Engineer: The target is acyl carrier protein from Bacteroides: MTDIKEFVTEYIQREYTVPEDVDIMTLNYIEAGYIDSMAFIQFISTIEDEYDIEFEVEDIENPKLRIVGKLIDFIQAKIDEQH
The starting binder is a nanobody, numbered sequentially along its chain: QVQLQESGGGLVQAGGSLRLSCAASGGVSKIFFMAWFRQAPGKAREFAAGILRFYGLTDYEDSVKGRFTISRDNAKNTMYLQMNSLKPEDTAVYYCAAMRLSRHINIFDPSDYDYWGKGTQVTVSS

Modelled complex:
Amino acid sequence: MTDIKEFVTEYIQREYTVPEDVDIMTLNYIEAGYIDSMAFIQFISTIEDEYDIEFEVEDIENPKLRIVGKLIDFIQAKIDEQH
Amino acid sequence: QVQLQESGGGLVQAGGSLRLSCAASGGVSKIFFMAWFRQAPGKAREFAAGILRFYGLTDYEDSVKGRFTISRDNAKNTMYLQMNSLKPEDTAVYYCAAMRLSRHINIFDPSDYDYWGKGTQVTVSS
Repeated sequence: MTDIKEFVTEYIQREYTVPEDVDIMTLNYIEAGYIDSMAFIQFISTIEDEYDIEFEVEDIENPKLRIVGKLIDFIQAKIDEQH
Repeated sequence: QVQLQESGGGLVQAGGSLRLSCAASGGVSKIFFMAWFRQAPGKAREFAAGILRFYGLTDYEDSVKGRFTISRDNAKNTMYLQMNSLKPEDTAVYYCAAMRLSRHINIFDPSDYDYWGKGTQVTVSS
């Protein structure tokens, strides 16, 4: 199981051009304009595959998932809950 | 069971505008993504525009980018499609569609959508 922080931050940096002066852990990757709906869906699906977890609609509507650092914490919590 | 009802279709001259609406009712709490598909005579049903229920994230088919704008009023559970600079090639039946969250969804594939409206005709005269 890949380190969650490494997986998430490397995915976002690889798939989206994030400026060097941005603290990625506090980044709102939704509002930053980097991502469209299919890209977001693919990102969630990729996380689900990597960690063998399943998000619910209620999880996705949680505003904390817009912030990279909070998303990392949420993924860890979901793994602990489902494993 | 979710019900989808389209409105706003009609006849318009090339270069004109129309605004389509799709009102969702019933068990809407599980809807994750909504879209407009269109079907021209003798052609397959084709994705036109879609919107994620949350965050306002969208996608558009290439031929409508810059001309069509999709939006959603979460309080009314209603999706809109603003169609500007209409062309005769935009003539089609426009269908509202919605899907629940599942693993490995493809927003462009009609078979991944759980709920469909009856469609509304848009006719663009030259």
What is the site like?

Analyst: Nothing here is measured: all structures and effects are predictions. The target offers a hydrophobic patch around M38, F40, I41 and I60, bordered by acidic residues including D36, E48 and D49. The nanobody reaches it with CDR1 (K30, F32, F33), CDR2 (L52 through D59) and CDR3 (L101 through F108).

Engineer: What happens with binder mutations I31L, R103G and I105N?

Analyst: Predicted affinity is lower. R103 forms salt bridges with target D49 and D52 and hydrogen-bonds to the target's I53 backbone, none of which glycine retains. N105 loosens the contact with target I41, while position 31 is peripheral either way. Losing the arginine is a plausible cause, though it is not isolated.

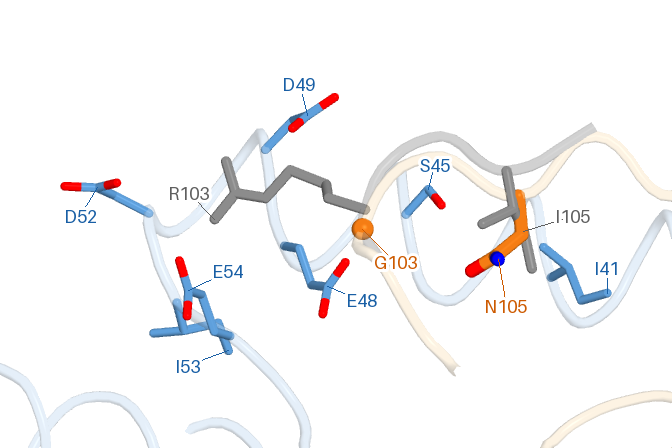
R103G and I105N near target I41, D49, D52 and I53, with old side chains gray, new ones orange and target residues blue. These views use one predicted model apiece and draw its polar contacts as dashes; a bond that most other predictions lack is treated as absent in the text.

Engineer: And Y55V, T58I and L101D?

Analyst: These are computed to be strongly unfavorable. V55 keeps the tyrosine's contacts with target I30 and F40 but not I60 or R66. I58 loses the backbone hydrogen bond to target S37. D101 gives up the leucine's hold on target F55, E56 and V57, perhaps because an acid suits neither nonpolar nor acidic neighbors.

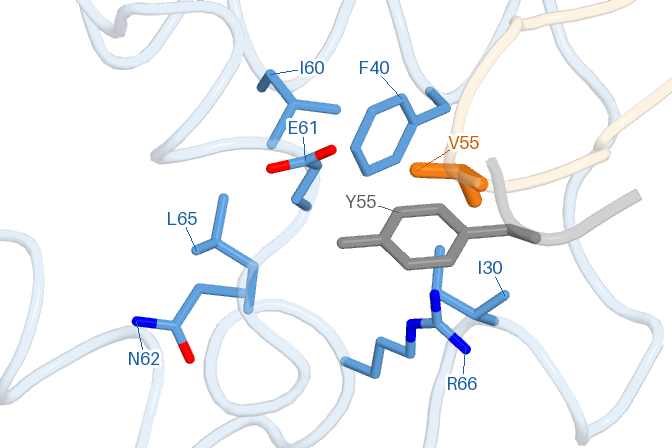
Y55V with target I30, F40, I60 and R66.

Engineer: What about T58S alone?

Analyst: Predicted affinity is essentially unchanged. Both residues bond to target S37 backbone to backbone, which does not appear to need threonine's methyl group. The starting sequence remains the working design.

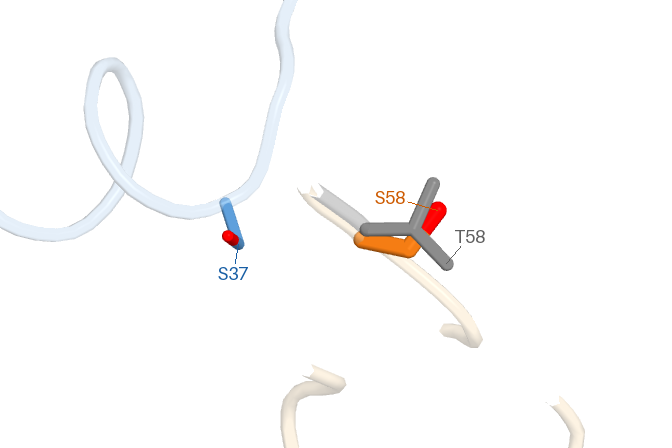
T58S beside target S37.

Engineer: How do F54W, R103Q and I107L fare?

Analyst: The combination is computed to be unfavorable. W54 gains a hydrogen bond to target E61 but leaves I60, and L107 extends from target M38 to S37 and I41. Q103 keeps the bond to the target's I53 backbone but, being neutral, forms no salt bridges. That loss may outweigh the gains.

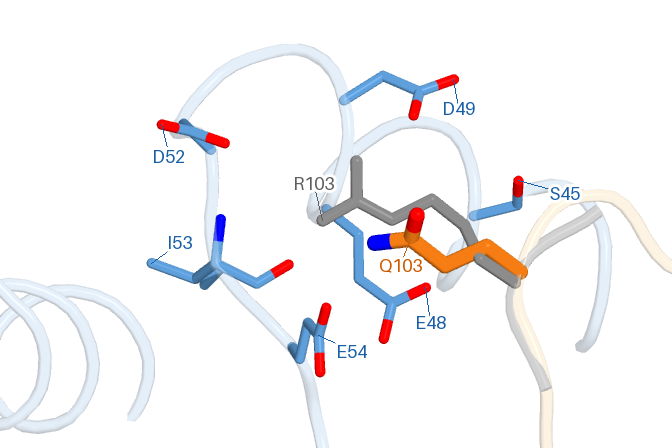
R103Q with target E48, D49, D52 and I53.

Engineer: What do I31F, Y55E and L101W do?

Analyst: They lower predicted affinity. F31 only grazes target V57, as isoleucine does. E55 trades the tyrosine's broad contact for a salt bridge with target R66. The bulky W101 lies against a different set of target residues, I41, I44, E48 and I60, while binder F54 loses target V57. New contacts need not add up to a better interface.

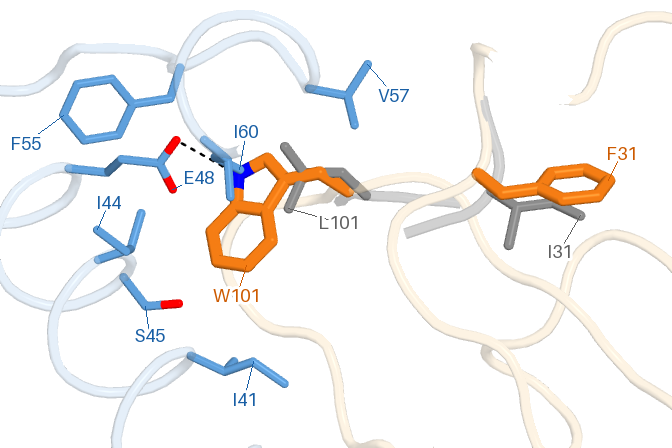
L101W and I31F with target I41, I44, E48, V57 and I60.

Engineer: And I105A?

Analyst: Predicted affinity is higher, and this becomes the working design. Isoleucine rests on target I41, whereas alanine only brushes it and M38. Meanwhile binder F32 gains target F40, and binder R103 gains target S45 and switches a salt bridge from D52 to E48. The smaller side chain may let its neighbors settle better.

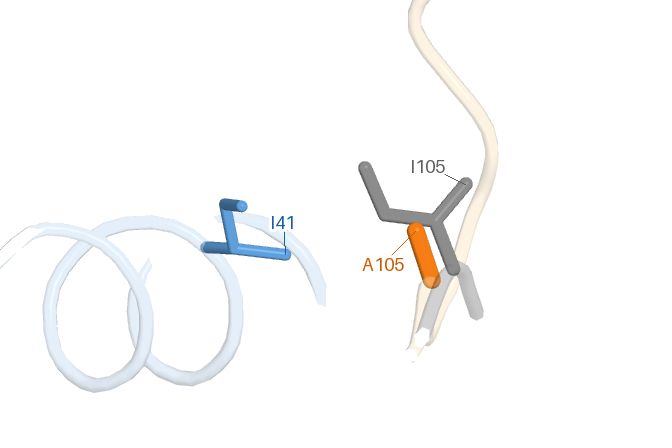
I105A beside target I41.

Engineer: What does S29T change?

Analyst: Predicted affinity stays about level. Either residue in this CDR1 position merely skims target V57, so the extra methyl has little to act on. It is not kept.

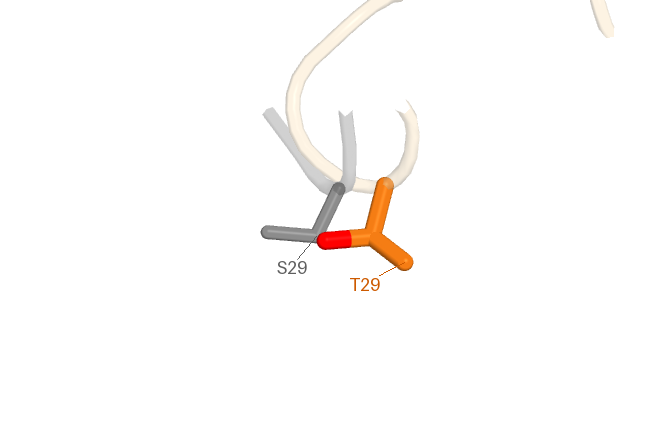
S29T, with no target residue close enough to be drawn.

Engineer: Binder D59 sits near another acid, target D36. How does D59Y do?

Analyst: It is computed to be unfavorable. Tyrosine removes the like-charge pairing and lies against target D36 and M38, but loses the aspartate's hydrogen bonds to target S37 and the S37 and M38 backbone. Binder R103 also loses its bridge to target E48. The aspartate's bonds appear worth more than the repulsion costs.

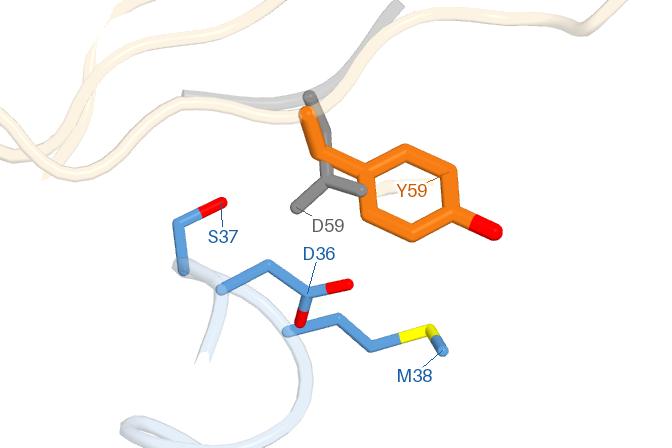
D59Y with target D36, S37 and M38.

Engineer: What about Y55N with G56D?

Analyst: The pair is computed to be favorable and joins the working design. N55 keeps only target I30 from the tyrosine's contacts, and position 56 has no lasting contact before or after. Binder F54 gains a backbone hydrogen bond to target R66. Asparagine and aspartate often suit tight turns, so loop shape may matter, but neither mutation can be credited alone.

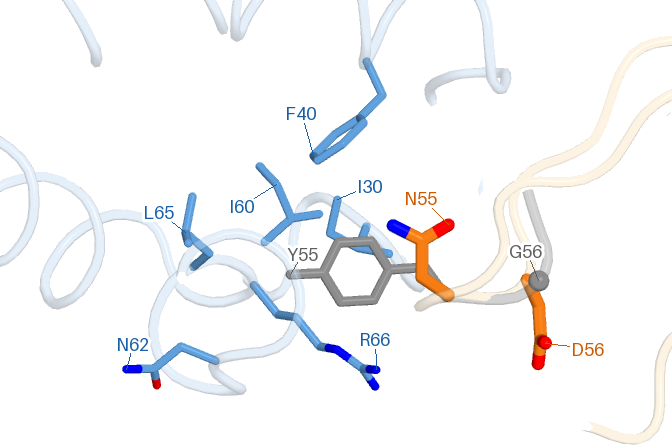
Y55N and G56D with target I30, F40, I60 and R66.

Engineer: How about F54Y, L57P and L101M?

Analyst: Predicted affinity is much lower. Y54 keeps target E61 but loses V57 and the backbone bond to R66. P57 gains a backbone bond to target S37 but no longer reaches I30 and I35 as leucine does. M101 adds target F55 and I60, which suggests the damage lies in CDR2.

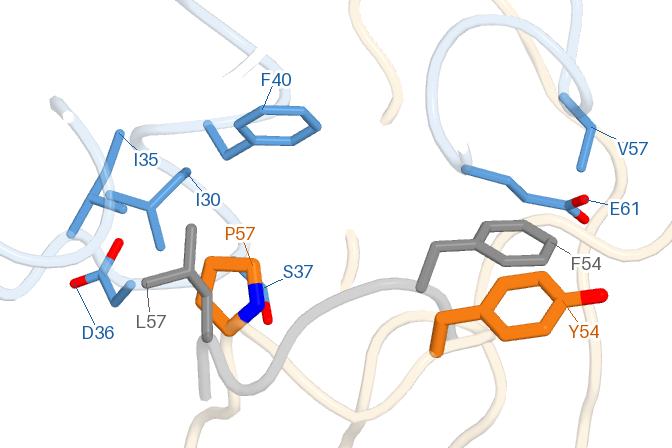
L57P and F54Y with target I30, I35, S37, F40, V57 and E61.

Engineer: And L57S with H104K?

Analyst: Together they are computed to be very unfavorable. Binder L57 covers target I30, I35, D36, S37 and F40, while serine offers only a hydrogen bond to S37. H104 hydrogen-bonds to target S45 and D49, while lysine just grazes Q42. The nanobody shifts on the target, probably because both anchors go at once.

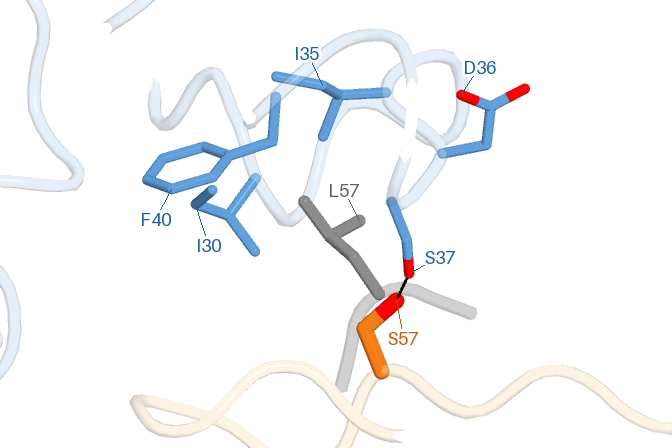
L57S with target I30, I35, D36, S37 and F40.

Engineer: What does F54L do by itself?

Analyst: Predicted affinity is lower, and the contacts do not explain why. Leucine keeps target V57, E61 and the backbone bond to R66, and adds I60. Binder R53 even gains a salt bridge with target E61. The flat phenyl ring may simply fit better.

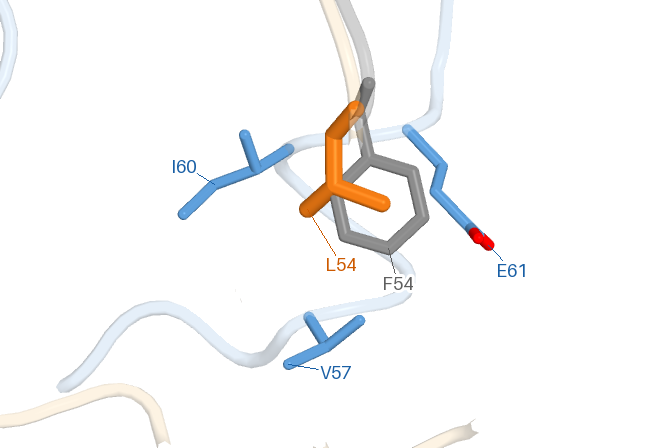
F54L with target V57, I60 and E61.

Engineer: What follows from F32N and I107V?

Analyst: A large drop in predicted affinity. Binder F32 sits on target F40, I41 and I60, whereas the small, polar asparagine leaves that patch and only skims target V57 and E61. Binder F54 and L101 both lose target V57. Since V107 keeps the contact with target M38, the missing ring is the likelier cause.

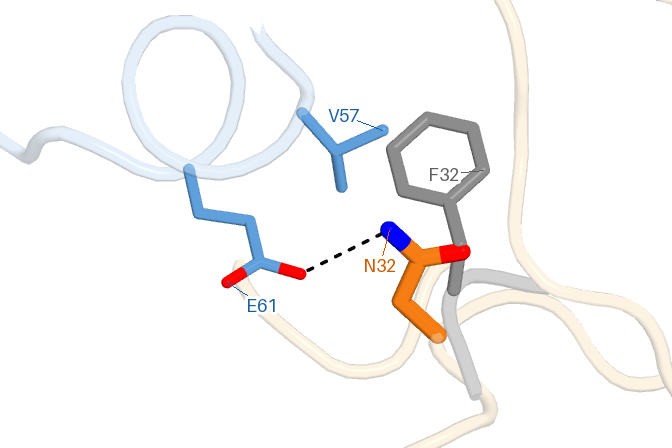
F32N near target V57 and E61, with the old binder laid onto the new pose.

Engineer: How do M34L, L101I and S102K come out?

Analyst: They are computed to be favorable, and all enter the working design. I101 touches target E56 and V57 just as leucine does, and positions 34 and 102 make no stable target contact either way. The contacts leave the gain unexplained, though added positive charge near an acidic target, or better internal packing, could contribute.

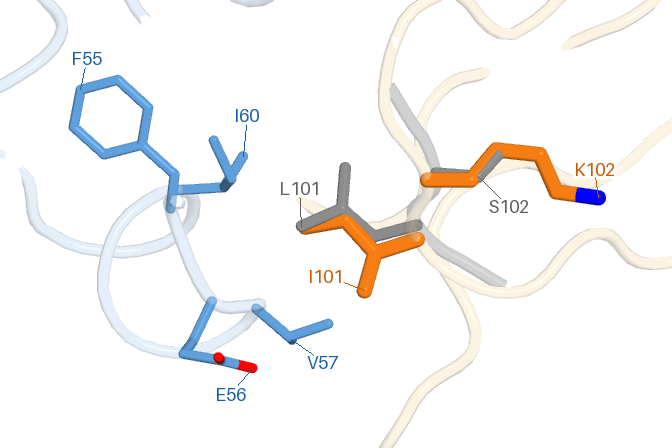
L101I and S102K with target F55, E56, V57 and I60.

Engineer: What about L52T, L57F and I107F?

Analyst: Predicted affinity is far lower, and no reliable binding arrangement emerges, so the new contacts cannot be read. In the working design, L52 meets target S37, F40 and I41, L57 lies alongside, and I107 meets target M38. Shrinking one aliphatic residue while swapping the others for rings may spoil a close fit.

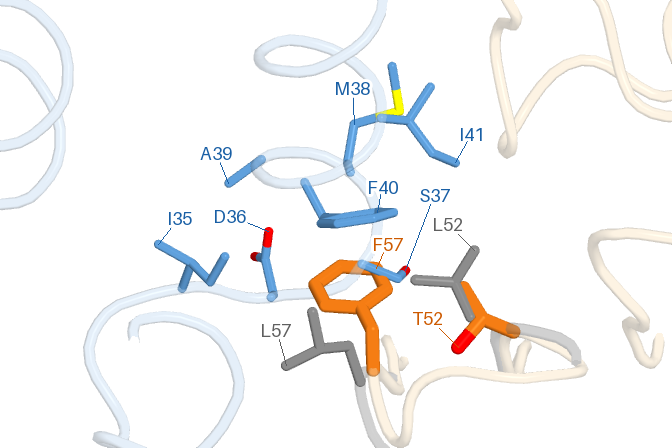
L57F and L52T near target I35, S37, F40 and I41, with the variant laid onto the earlier design's pose.

Engineer: And S29V, T58K and R103G?

Analyst: This set is computed to be strongly unfavorable. V29 remains marginal, and K58 keeps the backbone bond to target S37. G103 forfeits the salt bridges with target E48 and D49 and the bond to the I53 backbone. That is the clearest structural loss, so it probably dominates.

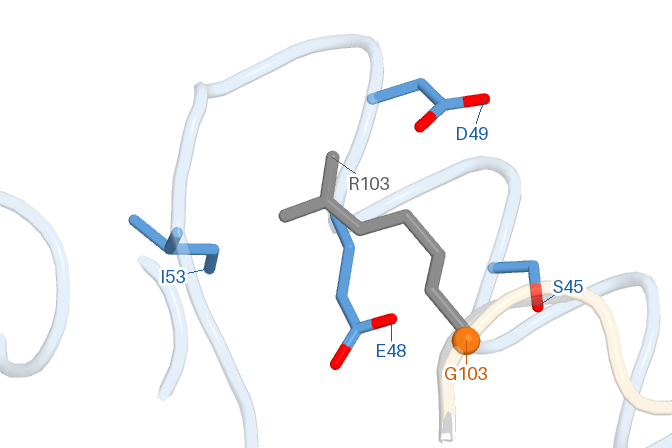
R103G with target S45, E48, D49 and I53.

Engineer: How does R103Q with H104P fare?

Analyst: Predicted affinity falls sharply. Q103 still lies against target S45 and E48, but without the arginine's salt bridges or its bond to target I53. Proline, which cannot donate a hydrogen bond, loses the histidine's links to target S45 and D49. CDR3 thus gives up its polar grip on this helix.

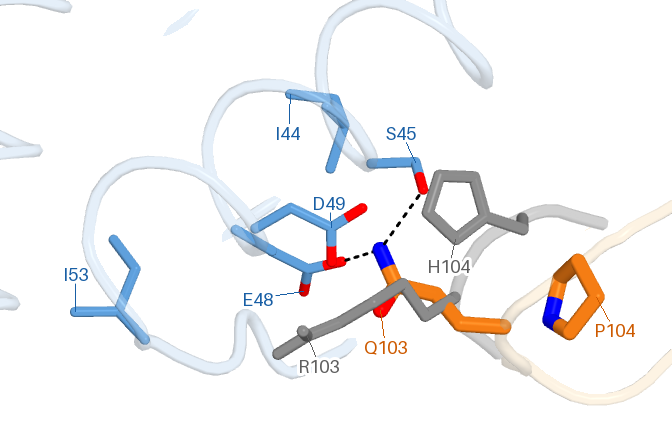
R103Q and H104P with target S45, E48, D49 and I53.

Engineer: What do F32Y, L52H and F108I do?

Analyst: They are computed to be highly unfavorable. Y32 still meets target I41. H52 keeps target S37, F40 and I41 and adds a hydrogen bond to the S37 backbone, but I108 loses the phenylalanine's contact with target M38. That loss could contribute, as could placing polar groups on a hydrophobic patch.

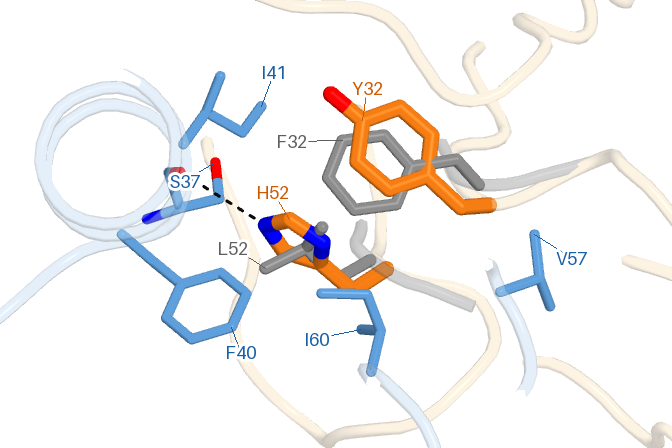
L52H and F32Y with target S37, F40 and I41.

Engineer: Which design is best overall?

Analyst: The one carrying M34L, Y55N, G56D, L101I, S102K and I105A. Its predicted affinity is far higher than the start's, and its interface is modelled with confidence: QVQLQESGGGLVQAGGSLRLSCAASGGVSKIFFLAWFRQAPGKAREFAAGILRFNDLTDYEDSVKGRFTISRDNAKNTMYLQMNSLKPEDTAVYYCAAMRIKRHANIFDPSDYDYWGKGTQVTVSS

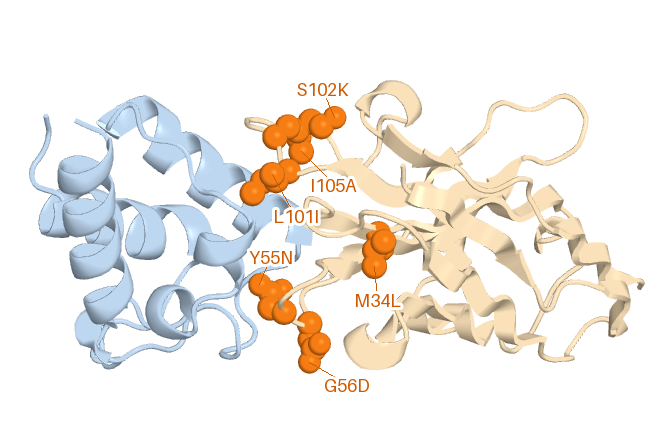
The whole final complex, with the target pale blue, the binder pale orange and side chains that differ from the start as orange spheres.

Engineer: So what does this target want from a binder?

Analyst: The predictions favor nonpolar cover for its hydrophobic surface: binder F32 on target I41, L52 and L57 around target F40, and I107 and F108 on target M38. Beside target V57, they favor phenylalanine over leucine at binder position 54 and an aliphatic residue at 101.

At the polar edges, they favor binder R103 against target E48 and D49, H104 bonding to target S45 and D49, and D59 bonding to target S37 and M38. Binder position 58 works through its backbone and accepts threonine or serine. Alanine is preferred to isoleucine at 105, and the N55 and D56 pair is favored despite little direct contact.

The predictions argue against removing the charge at binder position 103, replacing H104 or D59, and putting polar residues at 32, 52 or 57. Apart from D59, those warnings rest on combined mutations, so each position's share is uncertain.